# Mutating an antibody Fv against a phage head-tail joining protein

The target is a phage head-tail joining protein, or one domain of it: MLTINAPIFDIDGSEIIDDPDQSGLSQFGRRNSRVATLDGGASVNDFGYSDADRTLDIEWRPASRGQADNVARMVKAYSRLIVSCREGCFLGAPDQFTPGENTVHLRIFVERRLDQ

The starting Fv, numbered sequentially along each chain: VH: EVQLQESGPSLVKPSQTLSLTCSVTGDSISYLDWSWIRKFPGNKLEYMGYIYYGGGTIYHPSLKSRISITRDTSKNQYYLQLNSVTTEDTATYYCARVYQGYWGQGTSVTVSS VL: DIVLTQSPATLSVTPGDSVSLSCRASQSVGSSLHWYQQKSHESPRLLIKYATTLESGIPSRFSGSGSGTDFTLSINSVETEDFGMYFCQQSREEPATFGGGTKLEIK

In silico complex, binder last:
């Protein structure tokens, strides 16, 4: 389960994604796990991070056309969005938004964590 | 269906910490944005901040140095701490789910010596 | 901060009257303006979102209009349960801000 959120108070500023595709989330989650296991030592952010390592890819089947339209609105309205998932809470810039026939893809370039 | 209920002290002395609890039923606080809002005497409303599903927080800039919003997902509760209160923090405090605008009943807090 | 000015501060009416409540923003908020009702001893209730969209479960006698800086909440044929406080709130720019409220009271 994942949420996409506006960075300011916005009454329609949250969308719940119950069953997002796990491939992009799993790749990002493995990096977070690896950082957590490097106690007191190296940070993956300092030596292993590339643009791809900061890329959070979210793909899902919208619950309604209204959900997809609302995510599109937020991508257009805000230079930053908040993604909350099992791996944490992340502030980032929407880099790509691709509404397909059956699925929607949102790419977030992560700038920082809000849950630390 | 979703119900939010504030609880905590009704009287706090200046310079102390105000601590409030929001108890949520009918939904999980593990999802969406959960906020604190206060209403001053004279009906002025102020949005204080919120906590997200992943545990991240955003605070009103004027409160950032003294506010903390936390949660306990096992109890389905989230919390407000406001440090170093003054009489100007006297207000009715509401917890709210930002999405769809669900508010608690509010709890009145007076800051007085 | 965007200041929202509501007028009148108090509006005294008889049930059955039709009324309009005003909210003016200090700078454009586009359509990012919402209306709440708060009755005595109750929590605020969302009535109108994004200036004109009626929230689910809200009676059709409520309507909203406006964009930019000037907004109106209209109540067609006020009922006794409509008396209370009405607030506008903007979500265009951080921090989100509220108007000072209009009290709708029985004449």
């Amino acid at each position: 389960m994942l949420t996409i959120n506006a960075p300011i108070f916005d009454i329609d500023g949250s969308e719940i994604i119950d069953d997002p595709d796990q491939s992009g989330l799993s790749q990002f989650g493995r990096r977070n796990s690896r950082v957590a296991t490097l106690d007191g030592g190296a940070s993956v952010n300092d030596f292993g991070y590339s643009d791809a390592d900061r890329t959070l890819d979210i793909e899902w089947r919208p619950a309604s056309r209204g959900q997809a339209d609302n995510v599109a609105r937020m991508v257009k309205a805000y230079s930053r969005l908040i993604v909350s998932c099992r791996e944490g809470c992340f502030l980032g810039a929407p880099d790509q938004f691709t509404p397909g026939e059956n699925t929607v893809h949102l790419r977030i370039f992560v700038e920082r964590r809000l849950d630390q | 269906e979703v119900q939010l209920q504030e609880s905590g002290p009704s009287l706090v002395k200046p310079s102390q910490t105000l601590s409030l609890t929001c108890s949520v039923t009918g939904d999980s606080i593990s999802y969406l944005d959960w906020s604190w809002i206060r209403k001053f005497p004279g009906n002025k409303l102020e949005y204080m901040g919120y906590i997200y599903y992943g545990g991240g927080t955003i605070y009103h800039p004027s409160l950032k140095s003294r506010i903390s919003i936390t949660r306990d997902t096992s109890k389905n509760q989230y919390y407000l701490q406001l440090n170093s209160v003054t009489t100007e923090d006297t207000a009715t405090y509401y917890c709210a789910r930002v999405y769809q605008g669900y508010w608690g009943q509010g709890t009145s807090v007076t800051v007085s010596s | 901060d965007i200041v929202l000015t509501q007028s009148p501060a108090t509006l005294s009416v008889t049930p059955g009257d039709s009324v309009s409540l005003s909210c003016r923003a200090s700078q454009s908020v586009g359509s990012s303006l919402h209306w709440y009702q708060q009755k005595s001893h109750e929590s605020p209730r969302l009535l109108i979102k994004y200036a004109t969209t009626l929230e689910s479960g809200i009676p059709s006698r409520f309507s909203g209009s406006g964009s930019g800086t000037d907004f109106t909440l209209s109540i067609n044929s006020v009922e006794t349960e409509d008396f209370g406080m009405y607030f506008c709130q903007q979500s265009r720019e951080e921090p989100a801000t509220f108007g000072g409220g209009t009290k709708l009271e029985i004449k």

Every structure and effect described here comes from comparing computed models, and none is measured.

## CDR-H3 and the surrounding loops

Round 1 tries VH Y99F, which is predicted to destabilize the complex. VH Tyr99, in CDR-H3, only grazes target Ile11 and Ser14, yet without its hydroxyl the Fv cannot be placed reliably. Such faint contacts do not explain the loss. The starting design remains the incumbent.

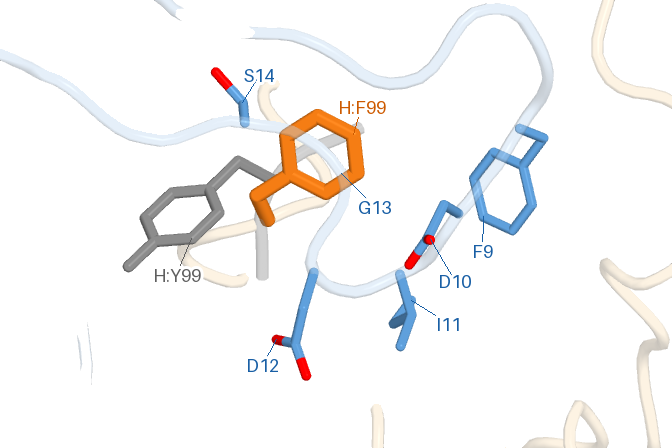
VH Y99F near target Ile11 and Ser14, with the old side chain gray, the new one orange and target residues blue. Each close-up shows one of several predicted models, with close polar atoms joined by dashes; the discussion ignores those that don't recur across predictions.

Round 2 pairs VH G54N with VL Y50F, and the predicted effect is much weaker binding. In the incumbent, the VH Gly54 backbone hydrogen-bonds to target Ser84, while VL Tyr50 hydrogen-bonds to target Asp10 and the Asp12 backbone. The variant's placement is uncertain. Phenylalanine lacks the hydroxyl for such bonds, a plausible cost, but either mutation could be responsible. Neither is kept.

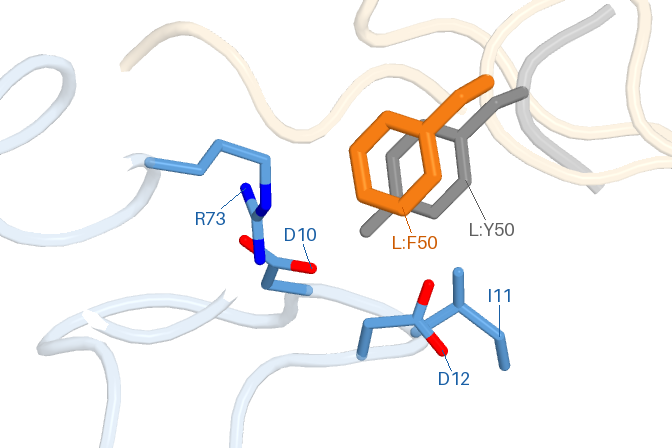
VL Y50F with target Asp10, Ile11, Asp12 and Arg73.

Round 3 combines VH T57I and VL Q89W, which together lower the predicted affinity. VH Thr57 brushes target Leu114, and VL Gln89, in CDR-L3, lies against target Phe9. Tryptophan may crowd that phenylalanine, although the model yields no dependable arrangement and the mutations are not separated. The incumbent stands.

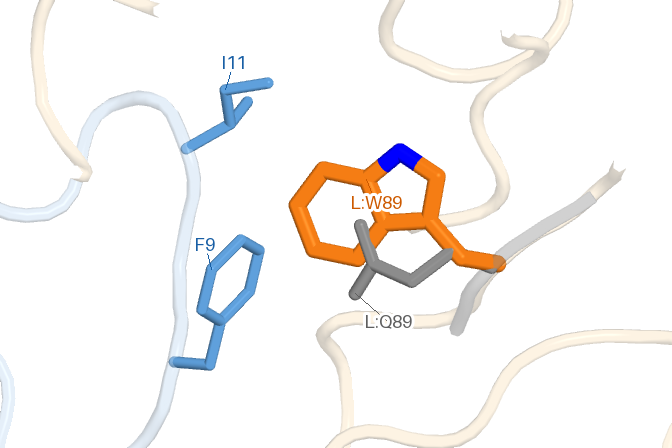
VL Q89W, laid onto the earlier design's pose, with target Phe9 and Ile11.

Round 4 introduces VH D33P and VH Q100N, and the modelled interaction benefits. In CDR-H1, Pro33 rests against target Ser14, replacing the hydrogen bond from Asp33. In CDR-H3, the light touch of Gln100 on target Ile11 becomes a backbone-to-backbone hydrogen bond from Asn100. VH Tyr31 also reaches target Ile16, and the VH Thr57 backbone bonds to that of target Leu114. These gains suggest a better seating of the whole VH, though neither mutation can take the credit alone. The pair becomes the incumbent.

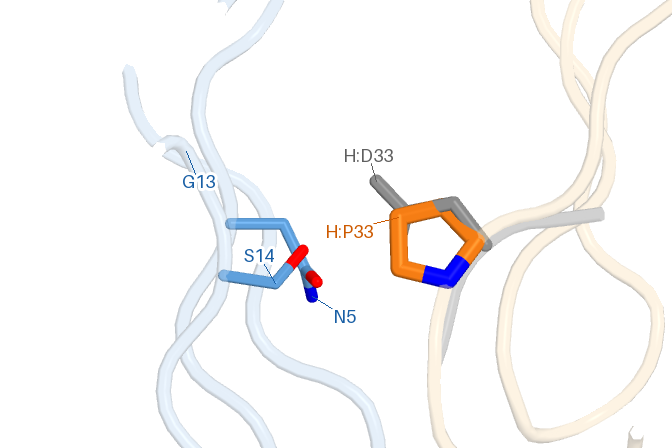
VH D33P with target Asn5, Gly13 and Ser14.

## CDR-H2, CDR-H1 and CDR-L3

Round 5 gives the binder VH Y52R, and its engagement with the target is expected to be severely impaired. VH Tyr52, in CDR-H2, lies across target Asn5, Ile82 and Cys89, whereas the arginine variant finds no trustworthy fit. A flat ring probably suits this uncharged patch better than a flexible, charged chain does. Tyrosine stays.

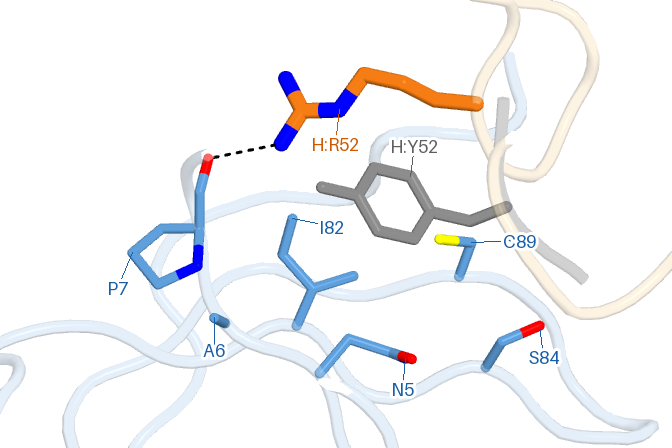
VH Y52R with target Asn5, Ile82 and Cys89.

In round 6, with VH T57Y in place, the target is predicted to be engaged about as well as by the incumbent. The backbone bond to target Leu114 survives, as it needs no particular side chain. Tyr57 adds a hydrogen bond to the target Gln116 backbone, but VH Ile58 loses contact with target Ile82. Gain and loss may cancel, and threonine is retained.

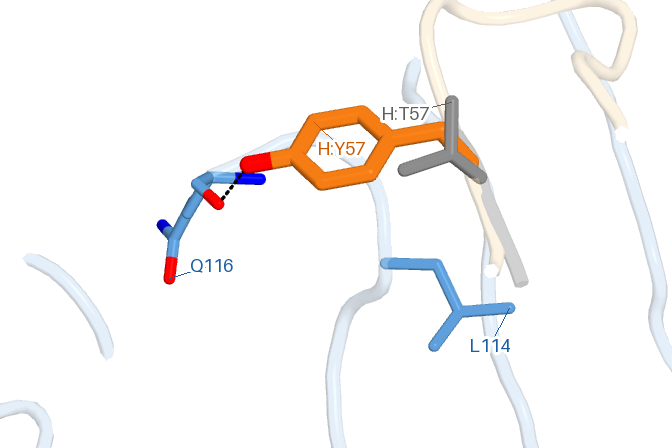
VH T57Y with target Leu114 and Gln116.

Round 7 tests VH L32F with VH Y52N, a pair computed to destabilize the complex greatly. VH Leu32 sits against target Ile16, and VH Tyr52 covers the patch around target Ile82. With both replaced, the binding mode is unresolved. Asparagine offers little of the ring's surface, which would fit round 5, but Phe32 may also contribute. Both are discarded.

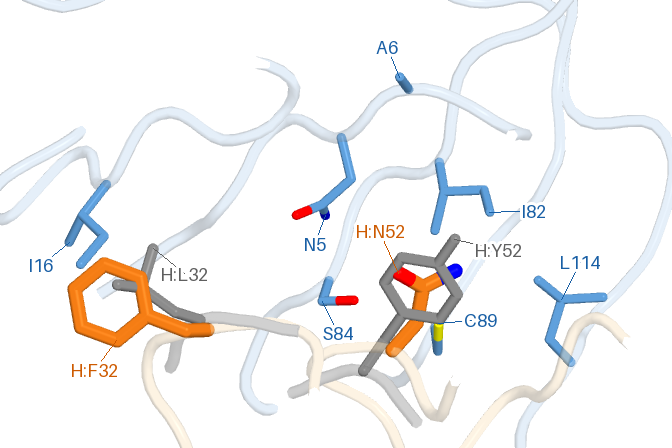
VH Y52N and L32F, laid onto the earlier design's pose, with target Asn5, Ile16, Ile82 and Cys89.

Round 8 makes VL E93A, and predicted binding is neither stronger nor weaker. Glutamate and alanine alike just skim target Ile8, so the charge at this CDR-L3 position seems to contribute little. VH Tyr52 slips off target Cys89 without evident cost. The incumbent is unchanged.

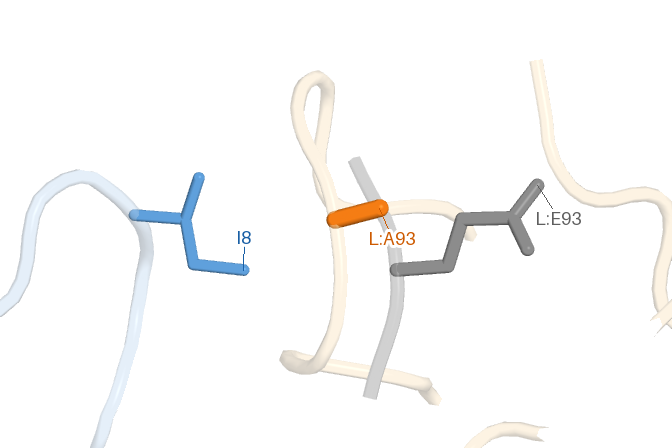
VL E93A beside target Ile8.

Round 9 brings in VH G56P, which sharply lowers the predicted affinity. VH Gly56 lightly touches target Cys89, Leu114 and Asp115, and proline fits more closely against Cys89 and Leu114. However, VH Tyr31 and Leu32 leave target Ile16, and VH Pro33 leaves target Ser14. Proline's restricted backbone may reshape CDR-H2 and pull CDR-H1 away, so a closer local fit comes at a larger cost elsewhere. Glycine stays.

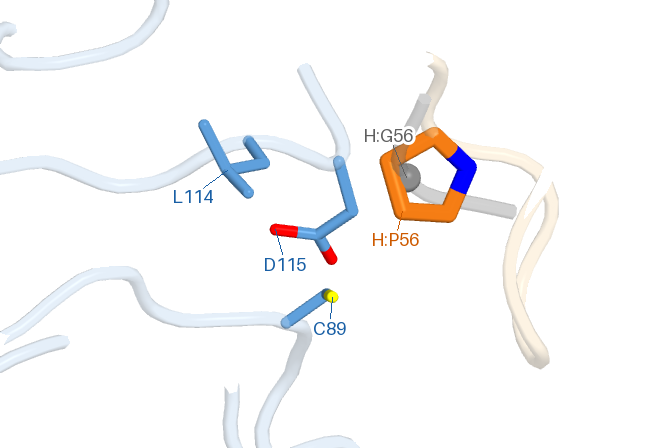
VH G56P with target Cys89, Leu114 and Asp115.

Round 10 joins VH P33W to VH I58L, and the modelled interaction suffers badly. In the incumbent, VH Pro33 meets target Ser14, and VH Ile58 meets target Ile82 and Leu114. The variant cannot be positioned with confidence. Tryptophan in the space of a compact proline is the more drastic change and the likelier cause, though this round cannot prove it. The pair is dropped.

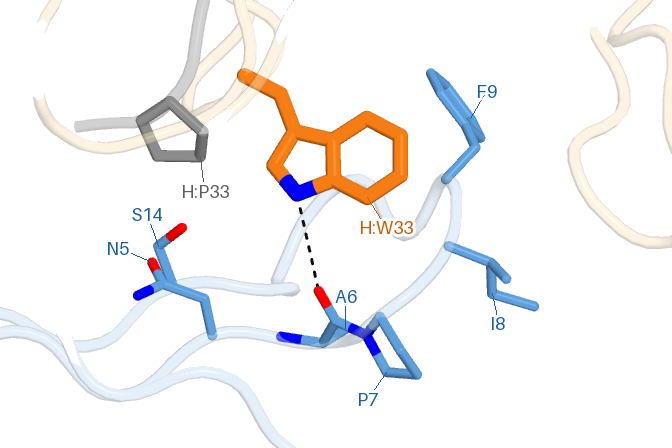
VH P33W with target Asn5, Phe9 and Ser14.

In round 11 the binder takes on VH Y52K and VH T57R, and its engagement is expected to be greatly impaired. No reliable model shows what replaces the VH Tyr52 contacts or the VH Thr57 backbone bond to target Leu114. Lysine, like arginine and asparagine, removes the aromatic ring at position 52, which may be enough to account for the result. The share of Arg57 is unknown, and the incumbent holds.

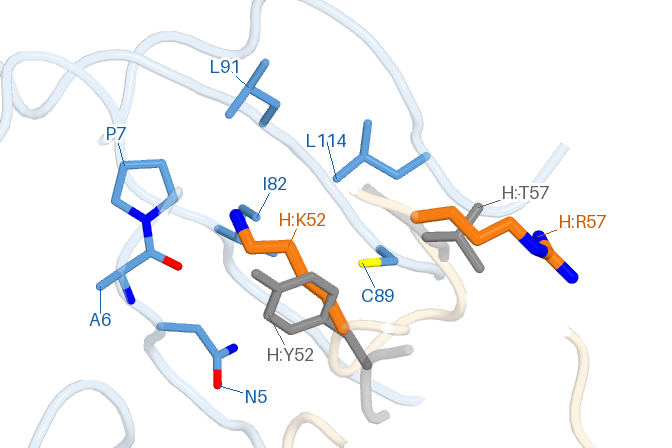
VH Y52K and T57R, laid onto the earlier design's pose, with target Asn5, Ile82, Cys89 and Leu114.

## The loops around target Ser14

In round 12, with VH Y99N in place, the target is predicted to be engaged better than by the incumbent. VH Tyr99 leans on target Asp12, whereas Asn99 nestles against target Ser14 and hydrogen-bonds to both its side chain and its backbone. VL Gln89 gains a bond to the target Phe9 backbone, the VL Ser91 backbone bonds to target Tyr78, and VH Ile58 reaches target Pro7. VH Tyr52 gives up target Cys89. A short amide appears to match this polar loop better than either tyrosine or the phenylalanine of round 1. Asn99 joins the incumbent.

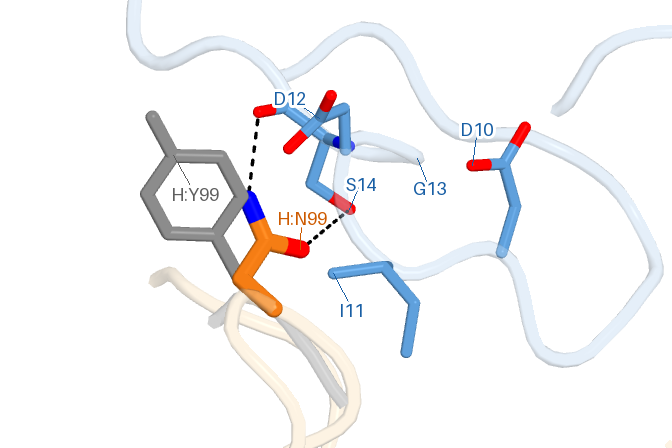
VH Y99N with target Asp12, Gly13 and Ser14.

Round 13 tries VH P33I, which is predicted to destabilize the complex markedly. Ile33 contacts target Asn5 instead of Ser14. VH Asn99 loses its close fit to Ser14 and its bond to that residue's backbone, and VL Gln89 loses its bond to target Phe9. The branched side chain seems to disturb the arrangement around Ser14, consistent with the suspicion about tryptophan in round 10. Proline stays.

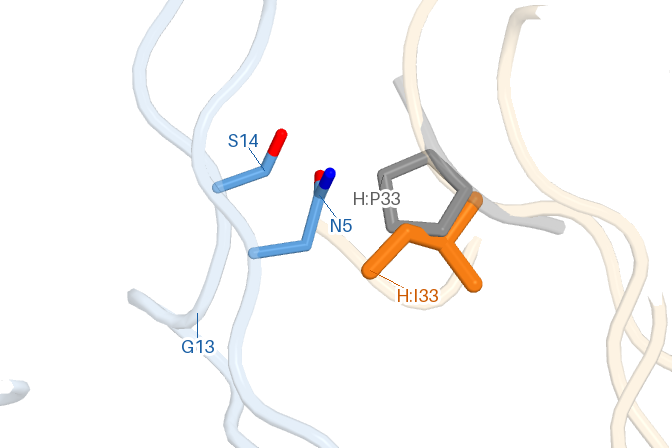
VH P33I with target Asn5, Gly13 and Ser14.

Round 14 combines VH N99Y with VL E93S, and the predicted effect is weaker binding. Tyr99 returns to target Asp12, abandoning the Ser14 hydrogen bonds, and the gains at target Pro7, Phe9 and Tyr78 disappear. VL Ser93 loses the faint touch of glutamate on target Ile8. Because this reverses round 12, and position 93 tolerated alanine, the tyrosine is the probable cause. Neither mutation is kept.

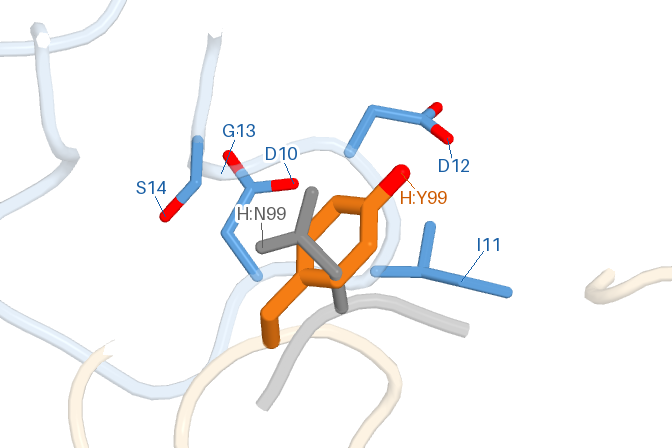
VH N99Y with target Asp12, Gly13 and Ser14.

## Across the VL and VH surfaces

Round 15 introduces VL S32Y, which raises the predicted affinity. VL Ser32, in CDR-L1, has no lasting contact with the target, while tyrosine reaches Ala77 in a target helix. The larger ring apparently bridges a gap and covers a small nonpolar side chain without costing other contacts. It is carried forward.

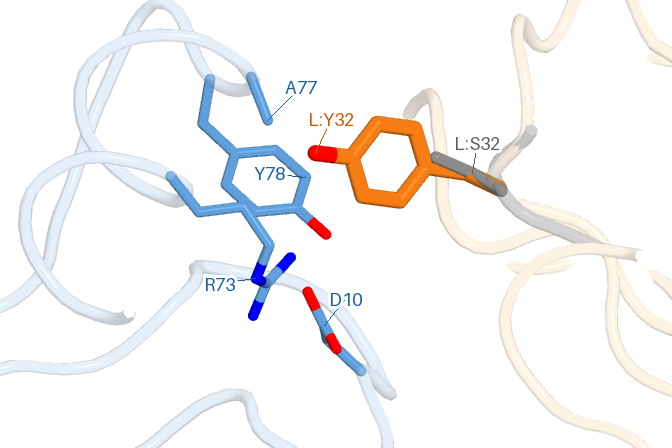
VL S32Y with target Arg73, Ala77 and Tyr78.

Round 16 pairs VH G54I with VH I58L, and the modelled interaction benefits. VH Gly54 only brushes target Asp115, but Ile54 fits against target Cys85, Gly88, Cys89 and Asp115. Leu58 lies against target Pro7, where Ile58 met target Ile82 and Leu114, and VH Tyr52 loses its bond to the target Ala6 backbone. The new nonpolar contact at position 54 is a plausible source of the gain, and polar asparagine may have suited that spot less well in round 2. Neither mutation is tested alone, however. Both enter the incumbent.

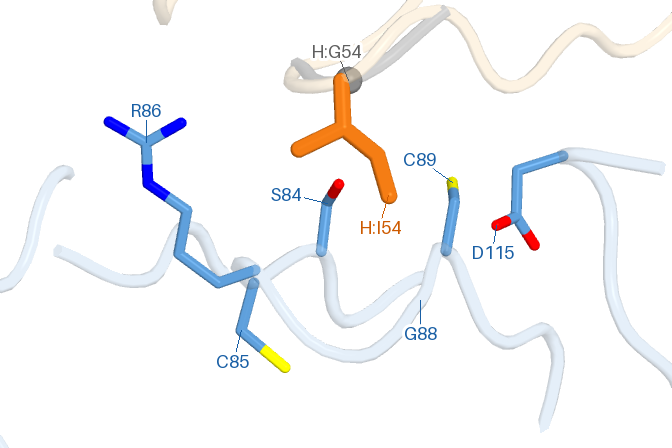
VH G54I with target Cys85, Gly88, Cys89 and Asp115.

In round 17 the binder takes on VH G101P, and its engagement is expected to be preserved at about the same level. In CDR-H3, proline presses against target Phe9 and Ile11, which glycine only grazes. VH Asn99 adds contact with target Asp12 and a bond to the Gly13 backbone, and VL Tyr50 reaches target Ile11. The contacts do not explain why these additions bring no clear gain. Glycine is retained.

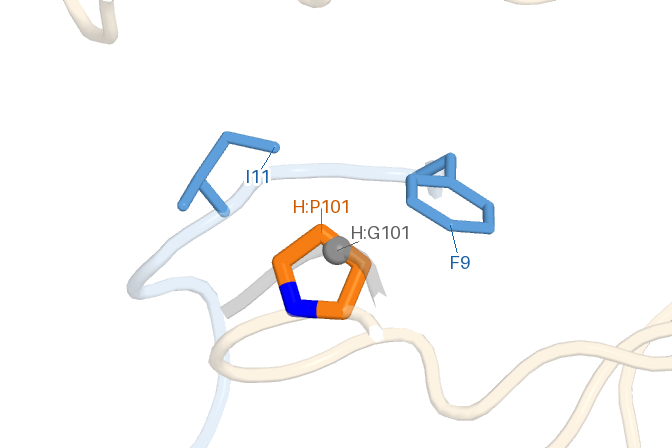
VH G101P with target Phe9 and Ile11.

In round 18, with VH Y31E and VH P33I in place, the target is predicted to be engaged far worse than by the incumbent. Glu31 keeps the tyrosine's contact with target Met1 but not with Ile16, and Ile33 again turns from target Ser14 to Asn5. VL Tyr50 gains a bond to target Asp12, but VH Ser35 and Ala96 leave target Phe9, and VH Asn99 loosens from Ser14. P33I was very costly alone, so the share of Glu31 is uncertain. The incumbent stands.

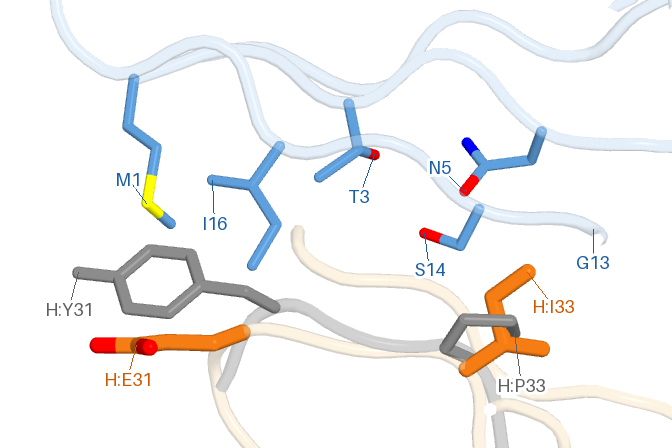
VH Y31E and P33I with target Met1, Asn5, Ser14 and Ile16.

## The resulting interface

The best design is that of round 16, carrying VH D33P, G54I, I58L, Y99N and Q100N, plus VL S32Y. It is modelled with confidence and predicted to bind far better than the starting Fv.

Its sequence is: VH: EVQLQESGPSLVKPSQTLSLTCSVTGDSISYLPWSWIRKFPGNKLEYMGYIYYIGGTLYHPSLKSRISITRDTSKNQYYLQLNSVTTEDTATYYCARVNNGYWGQGTSVTVSS VL: DIVLTQSPATLSVTPGDSVSLSCRASQSVGSYLHWYQQKSHESPRLLIKYATTLESGIPSRFSGSGSGTDFTLSINSVETEDFGMYFCQQSREEPATFGGGTKLEIK

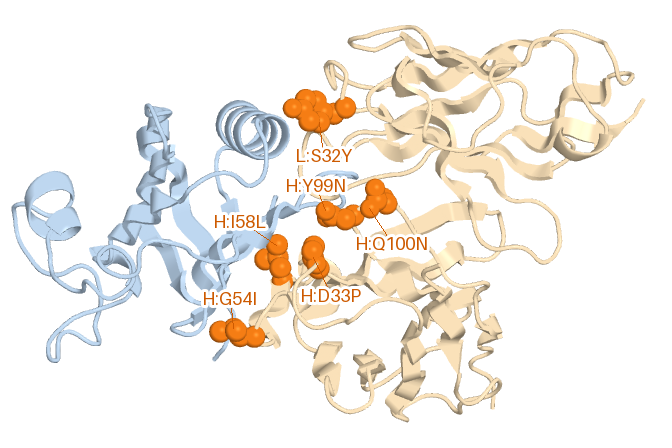
The whole final complex, with the target pale blue, the binder pale orange and side chains that differ from the start as orange spheres.

The predictions favor a binder that surrounds the target loop from Pro7 to Ser14. Target Phe9 is enclosed by largely nonpolar VH residues, including Ile37, Tyr47, Tyr50, Ala96 and Val98, with VL Gln89 bonding to its backbone. Target Ile11 lies against VL His34, Leu46 and Lys49. The acidic residues take polar partners: VL Tyr50 hydrogen-bonds to target Asp10, and VL Lys49 forms a salt bridge with target Asp12. At target Ser14, the models prefer a compact proline at VH 33 and a short hydrogen-bonding amide at VH 99, with neighbouring Asn100 bonding through its backbone to target Ile11.

Beyond that loop, they favor aromatic and nonpolar surfaces. VH Tyr52 covers target Asn5 and Ile82, VH Ile54 meets the patch around target Cys85 and Cys89, and VH Tyr31 and Leu32 hold target Ile16. VL Tyr32 reaches target Ala77 and, in the final model, hydrogen-bonds to target Arg73.

The predictions argue against replacing the ring at VH 52 with charged or small polar side chains, and against bulk at VH 33, aromatics at VH 99 and proline at VH 56. Tryptophan at VL 89 and phenylalanine at VL 50 are also suspect, though each appears only in a pair. Tyrosine at VH 57, proline at VH 101 and alanine at VL 93 are tolerated without clear benefit. Overall, added contacts are favored only when the hold on target Phe9, Ser14 and Ile16 survives.